# Minibinder design against PTS sugar transporter subunit IIA

The target, from *Escherichia*: MAIVERYGTIQQRKDLRAALEDYLYSHSRPISNLVTSHPLPSLASLLQKDFITLEVNIPKSWQDVIHQAASPLVKNGVIEPCYIDAIINKIINERPYIMLGEGVIIAHAGVDDGVNKIGFSLYRLPHQILINDYIYADIIITCATHNTQGHLRALSQLNNYLEERNGAQFIRDAVDKEMIVCALQYYS

The starting binder: LERIIRRLARLLDYLGVEYLLDIMELPDGRIVAIIAVADEDTVTILVTITDPDGNSSEETFTLEREQ

This is the structural model for those sequences.
């Protein structure tokens, strides 16, 4: 409970503590006039079928892969095209460690790089490719957020799905994107 | 169980999210992770609970940041 002591007024800390205790022991509603539960969007709500691409052909370059993986986010107004350029520049210039498991990468840039709202896309290739000479991937998850917290719930759910539910293998084995949507809804 | 929470922490580090993390184990074996992320005016707290079978649930709370 050290976090509560650091960030709240005395009354907000008491209300948050009570809400946490209710949640932990009753699995029920948060209760507070001074602490609001703002339900962040779930992974399942963000990763609808319009944001899932099961690619059958390898694009000509890894840059094309990044563009195509993120394209549903542009089409649906989640990001501007310049966000994709920011992702590619980050990969080229910073060579970040971006893997969330074997062959699974998270592609992202900054909150100010052309993001309009929170969104995720999922892109599956038929086999792994080498991205910028340093990382292999066949599953690319593009993450966009316009603030520092809005994607936390979805990130936690994604992390748990990939780690505890063998999610990457399920995605590789899926015969259509509806199977993936249903799995995410079931586990959320 | 703890490795799942630490993997989430590494993901937040990669994404450039500044956070505070507290982990506790309940007497019944469930693991509770509390992650706090602040912006200028608020703190968002994500609480996750993972049982020994790997089932998890989460809840978020927002409170005003004390200046």
């Amino acid at each position: 409970m050290a976090i509560v002591e650091r960030y709240g007024t005395i009354q907000q800390r008491k209300d948050l503590r009570a809400a946490l205790e209710d949640y932990l022991y009753s699995h029920s509603r948060p209760i507070s006039n001074l602490v609001t539960s703002h339900p962040l969007p779930s992974l399942a709500s963000l990763l609808q079928k319009d944001f899932i691409t099961l690619e059958v052909n390898i694009p000509k370059s890894w840059q094309d892969v990044i563009h195509q993986a993120a394209s549903p986010l542009v089409k649906n107004g989640v990001i501007e095209p310049c966000y994709i350029d920011a992702i590619i520049n980050k990969i080229i210039n910073e060579r970040p460690y971006i893997m969330l498991g074997e062959g699974v990468i998270i592609a992202h840039a900054g909150v100010d790089d052309g993001v309009n709202k929170i969104g995720f896309s999922l892109y599956r290739l038929p086999h792994q490719i080498l991205i910028n000479d340093y990382i292999y991937a066949d599953i690319i998850i593009t993450c966009a957020t316009h603030n520092t917290q809005g994607h936390l719930r979805a990130l936690s759910q994604l992390n748990n799905y990939l780690e505890e539910r063998n999610g990457a293998q399920f995605i590789r084995d899926a015969v259509d994107k509806e199977m993936i949507v249903c799995a995410l809804q079931y586990y959320s | 169980l703890e490795r799942i929470i630490r993997r989430l922490a590494r993901l937040l580090d990669y994404l450039g999210v500044e956070y505070l993390l507290d982990i506790m184990e309940l007497p019944d074996g469930r693991i509770v992770a509390i992650i706090a992320v602040a912006d200028e005016d608020t703190v968002t707290i994500l609480v996750t609970i993972t049982d020994p079978d790997g089932n998890s649930s989460e809840e978020t709370f927002t409170l005003e940041r004390e200046q």

All structures and outcomes here came from a model's predictions, not from measurement.

## The sheet and the helix

The first trial was Leu46Ala/Glu59Leu/Thr62Asp. The binder's Leu46 rested on target Leu152, Glu59 lay against target Tyr23 and Pro30, and Thr62 paired backbones with target Thr36. The variant ranked far lower than the start. The model could not place it reliably, though shrinking Leu46 may have removed useful hydrophobic surface.

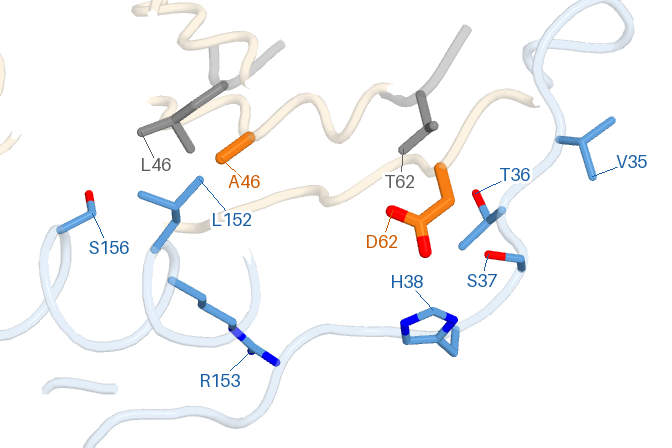
Thr62Asp and Leu46Ala near target Thr36 and Leu152, with old side chains gray, new ones orange and target residues blue. The close-ups each come from a single predicted structure, whose polar contacts are dashed; some don't hold up in repeat predictions, and the text doesn't count them.

Next came Arg30Glu/Glu58Asp/Phe61Ile. Arg30 grazed target Leu24, Glu58 bonded to target Arg153 and Gln157, and Phe61 touched target Leu20 and Pro30. The ranking was essentially unchanged, so the start remained the current lead. Asp58 kept both polar links and Ile61 found target Tyr23, suggesting some tolerance here.

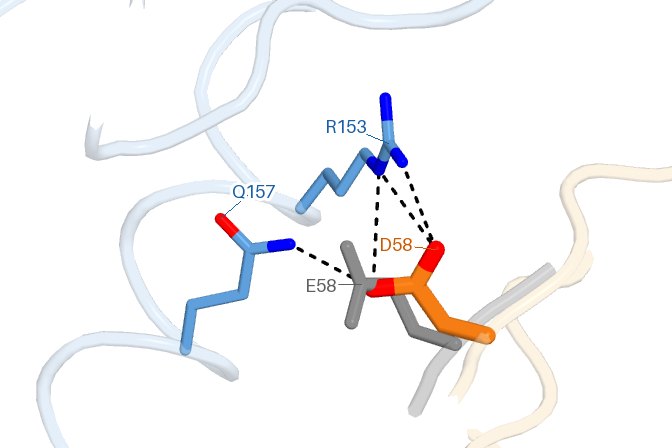
Glu58Asp with target Arg153 and Gln157, the old binder overlaid on the new pose.

In Leu15Met/Leu20Tyr/Pro27Glu/Thr44Val, helical Leu15 had touched target His108 and Leu155, and Thr44 target Gln149; the other two had little or no contact. This design was more likely to bind, by the model, and became the current lead. The binder shifted, and Met15 additionally reached target Ile106 and Cys143. Flexible methionine may fill that pocket better, although the mutations were not tested separately.

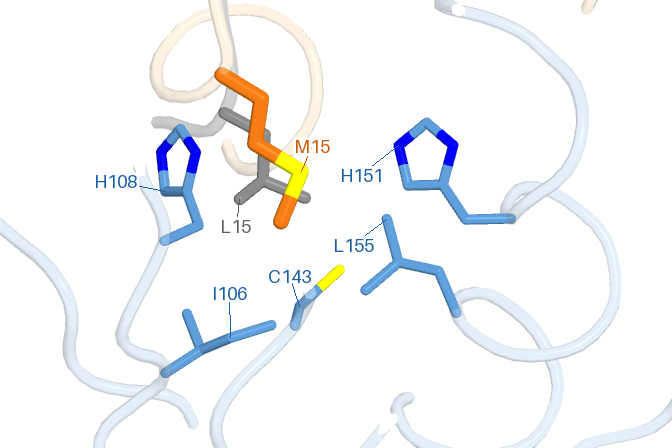
Leu15Met among target Ile106, His108, Cys143 and Leu155.

Met15Ser/Ala36Phe/Val37Gln changed that pocket residue, the noncontacting Ala36, and Val37, which lay against target Thr148 and Gln149 and hydrogen-bonded to the latter through its backbone. Binding became much less likely, by the model. No dependable arrangement emerged; small, polar serine would plausibly leave the pocket underfilled.

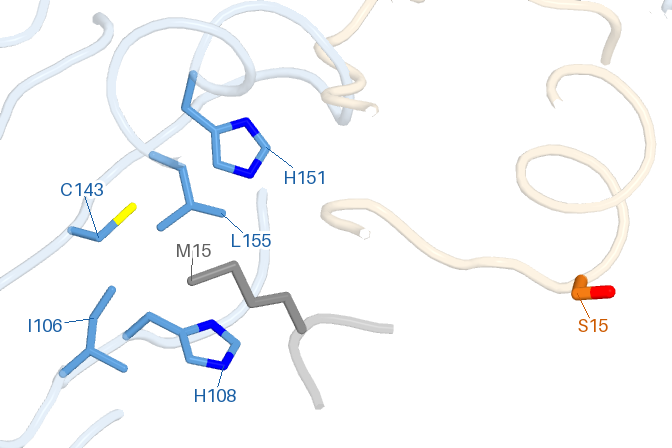
Met15Ser beside target Ile106, His108, Cys143 and Leu155, overlaid on the earlier pose.

## The face of the sheet

Met24Phe/Ile45His replaced a methionine without lasting target contact and an isoleucine touching target Leu20. The pair ranked higher and was carried forward. As the binder resettled, Phe24 met target Arg17 and His45 met target Leu16. The larger aromatic ring may have supplied packing that methionine lacked.

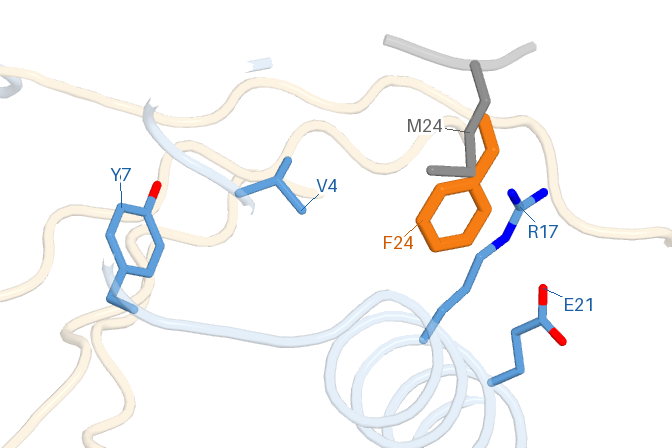
Met24Phe with target Tyr7, Arg17 and Glu21.

Glu2Asp/Ala36Ser/Ala38Pro involved peripheral residues: Glu2 was clear of the target, Ala36 brushed target Tyr7, and Ala38 brushed target Thr148 and Gln149. Again the ranking rose, giving a new current lead. The new side chains made almost no contact, so they offered no direct explanation. The binder did move, bringing Val44 onto target Leu40 and Ser56 onto target Glu164.

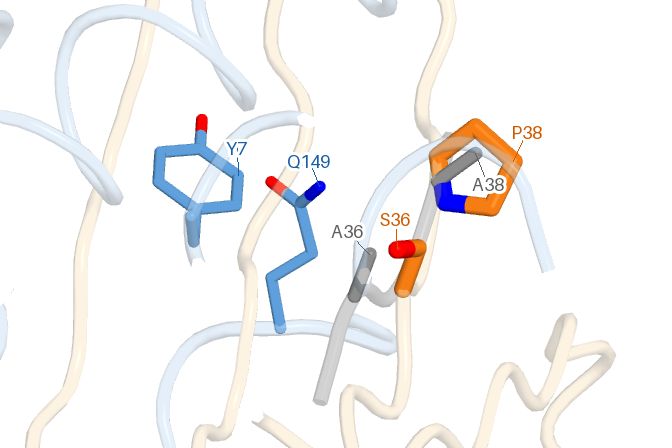
Ala38Pro and Ala36Ser with target Tyr7 and Gln149.

## The polar contacts and the strand edge

Arg7Asp/Pro38Arg followed. Arg7 formed a salt bridge with target Glu163 and hydrogen bonds to target Leu100 and Asn159, while Pro38 only skimmed target Gln149. The model judged this variant far less likely to bind. Arg38 reached the backbone of target Arg29, but Asp7 lost the hydrogen bonds and put a negative charge beside Glu163. Trading attraction for repulsion was the probable cost.

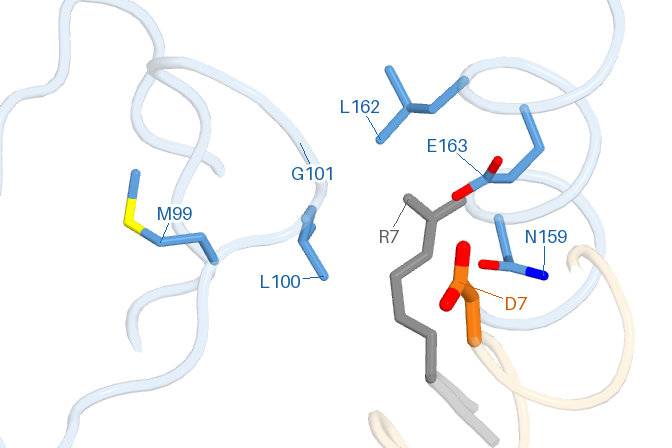
Arg7Asp near target Leu100, Asn159 and Glu163.

Before Glu59Asp/Thr62Val, Glu59 had come to form a salt bridge with target Arg17, and Thr62 lay loosely by target Thr36, Ser37 and Leu40. This variant ranked higher and took over as the current lead. Asp59 preserved the salt bridge, while Val62 paired backbones with target Ser37 and nestled against it and Leu40. Valine favors strands and suits a leucine neighbor, which may have steadied this edge.

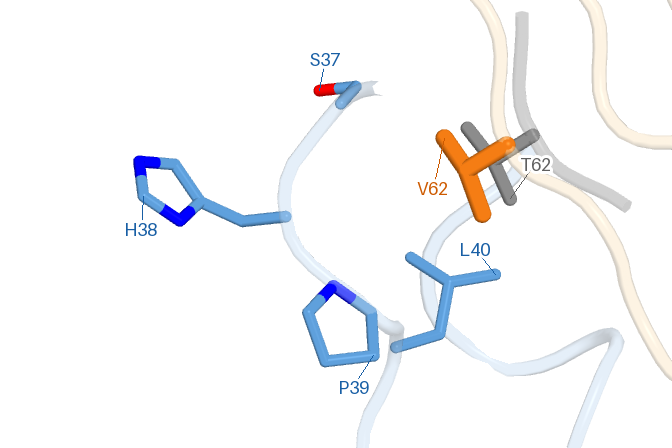
Thr62Val alongside target Ser37 and Leu40.

Glu18Leu/Val47Arg altered a loop residue away from the target and a strand residue lightly touching target Leu20. The ranking dropped sharply. Leu18 found target Met1, Arg47 found no stable partner, and binder Met15 lost target Ile106. A long, charged side chain may have been awkward at position 47, but the contacts left the cause uncertain.

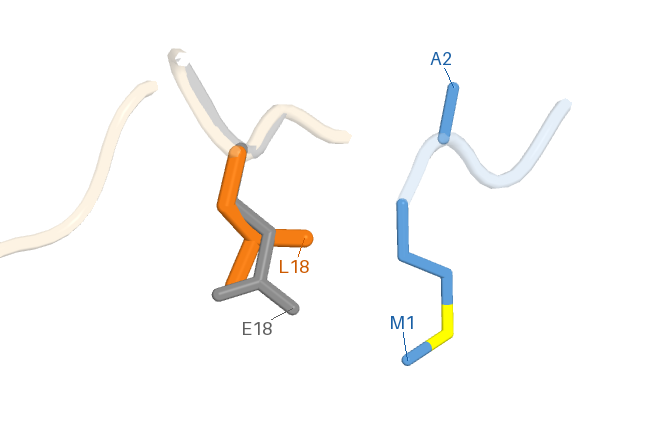
Glu18Leu beside target Met1 and Ala2.

## The helix tip and the neighboring strands

Then came Ile4Leu/Thr42Leu/Ile49Val. Ile4 sat against target Asn159, Asn160 and Glu163, with a backbone hydrogen bond to Asn159. Thr42 touched target Gln149 and also bonded through its backbone, and Ile49 touched target Leu16. The result ranked far below the current lead. Most of those contacts survived, but Leu42 stopped packing against Gln149 and binder Val62 lost its pairing with target Ser37. Small changes in shape may have disturbed the fit farther away.

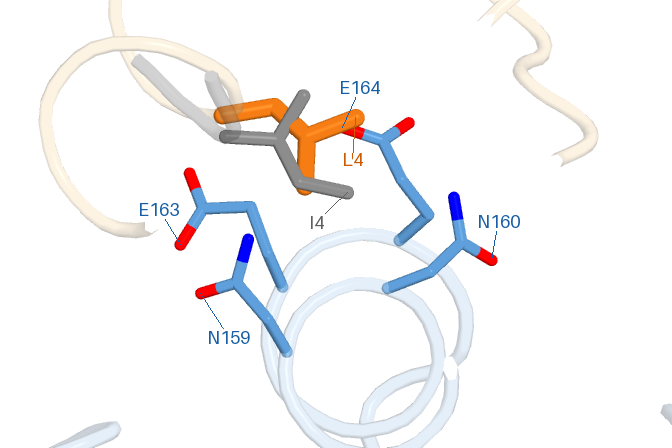
Ile4Leu with target Asn159, Asn160, Glu163 and Glu164.

Val37Asn/Asp39Leu/Leu46Val/Arg65Tyr spanned the sheet. Val37 and Leu46 both touched target Leu152, Val37 and Asp39 engaged target Gln149, Leu46 also reached target Ser156, and Arg65 lay on target Ile31. By the model, binding was much less likely, and no trustworthy complex was predicted. Making one partner of Leu152 polar and shortening another could have weakened that hydrophobic patch.

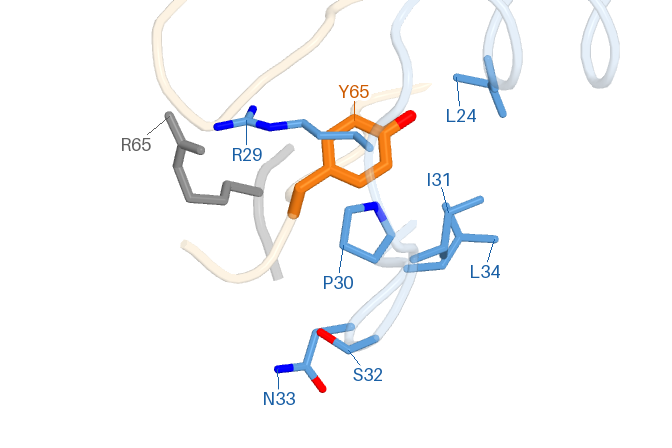
Arg65Tyr near target Pro30, Ile31 and Ser32.

Ile4Glu/His45Met changed the isoleucine beside target Asn159 and the histidine that by then touched target Leu24 and hydrogen-bonded to target Ser28. It ranked much lower. Glu4 sat near the like charge of target Glu164, Met45 touched target Leu20 instead, and binder Arg7 lost hydrogen bonds as the pose moved. Repulsion and the missing Ser28 bond could both have contributed.

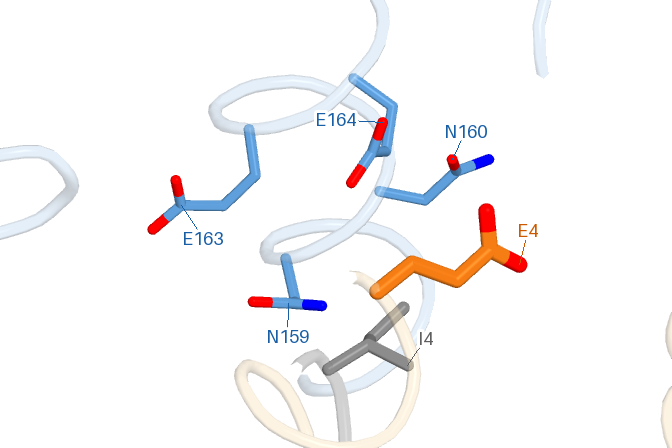
Ile4Glu near target Asn159, Glu163 and Glu164.

Arg10Leu/His45Tyr paired another replacement of that histidine with one of an arginine at the fringe of target Ile98. This design ranked lower. Leu10 stayed marginal, Tyr45 lay on target Leu16, and binder Val62 came unpaired from target Ser37. Like methionine, tyrosine failed to bond with Ser28, suggesting that histidine's size and polarity suited the site.

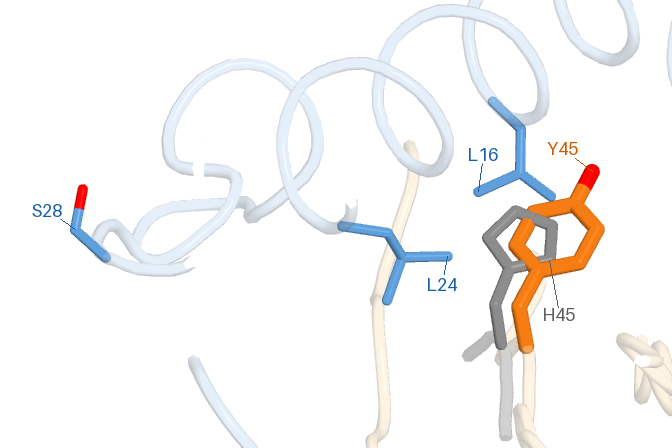
His45Tyr with target Leu16, Leu24 and Ser28.

Of the residues changed in Ile23Tyr/Glu25Asp/Leu26Gln/Asn55Lys, Leu26 rested on target Leu16, Asn55 just reached target Glu164, and the others made no persistent contact. The variant fell far down the ranking. Gln26 left Leu16, and in the shifted complex binder Ile4 lost packing against target Asn159 and Asn160. Removing a hydrophobic contact may have loosened the arrangement.

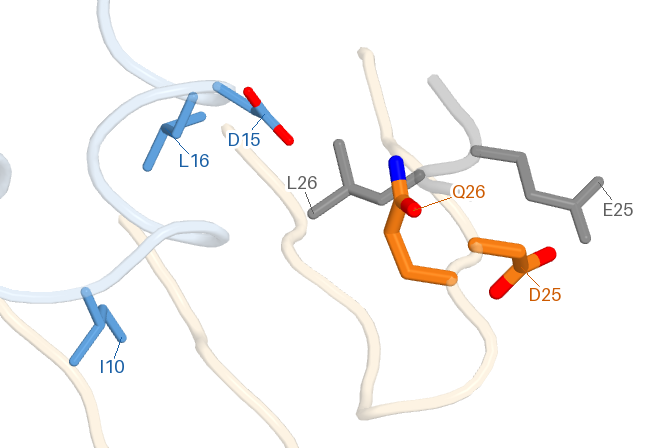
Leu26Gln and Glu25Asp near target Ile10, Asp15 and Leu16.

Ile4Arg/Ile23Ser replaced the isoleucine against target Asn159, Asn160 and Glu163, plus one with no regular target partner. The model rated it far less likely to bind. Arg4 gained a salt bridge with target Glu164, but binder Val37 lost target Gln149 and Leu152. Leucine, glutamate and arginine at position 4 had all accompanied large drops, hinting that isoleucine's shape mattered, though none was tested alone.

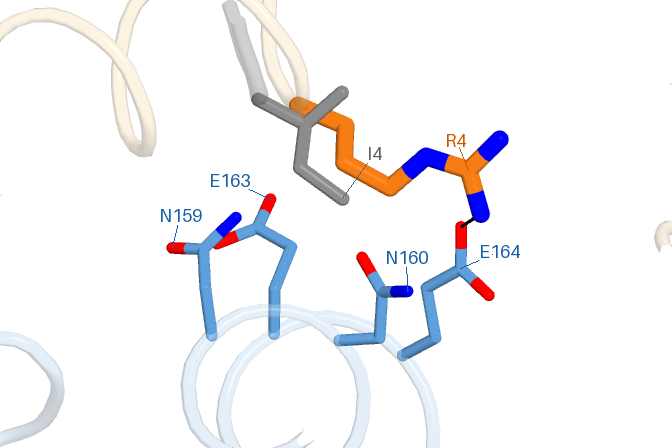
Ile4Arg with target Asn159, Asn160 and Glu164.

## The whole interface

The best design was the one produced by Glu59Asp/Thr62Val. It ranked far higher than the start, with a confidently predicted interface, and carried Glu2Asp/Leu15Met/Leu20Tyr/Met24Phe/Pro27Glu/Ala36Ser/Ala38Pro/Thr44Val/Ile45His/Glu59Asp/Thr62Val.

Its sequence: LDRIIRRLARLLDYMGVEYYLDIFELEDGRIVAIISVPDEDTVVHLVTITDPDGNSSEDTFVLEREQ

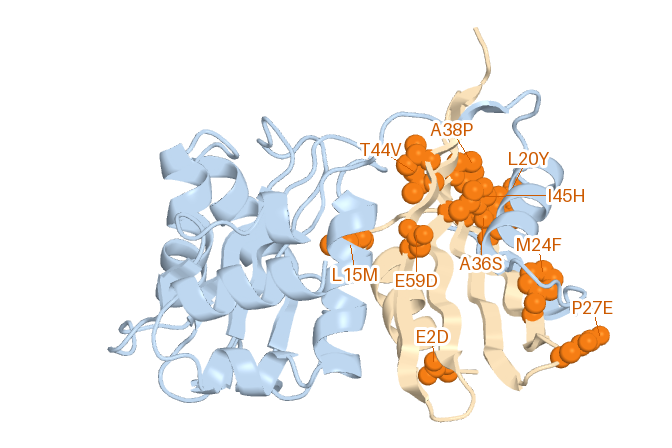
The final complex, with the target pale blue, the binder pale orange and side chains changed from the start as orange spheres.

Although mutations always came in groups, the predictions favor a consistent pattern. On the binder's helix, they favor Ile4 against target Asn159, positively charged Arg7 facing target Glu163, and hydrophobic Leu11 and Met15 around target Leu155, with the methionine reaching Ile106 and Cys143.

On the binder's sheet, they favor nonpolar Val37, Val44 and Leu46 against target Leu152, Leu26 against target Leu16, His45 bonding to target Ser28, and an acid at position 59 facing target Arg17. The edge strand should pair backbones with target Asn33, Val35 and Ser37, with strand-friendly Val62 beside target Leu40.

The predictions argue against acids near target Glu163 and Glu164, smaller or polar residues at the hydrophobic contacts, and adding a salt bridge at the expense of the surrounding fit.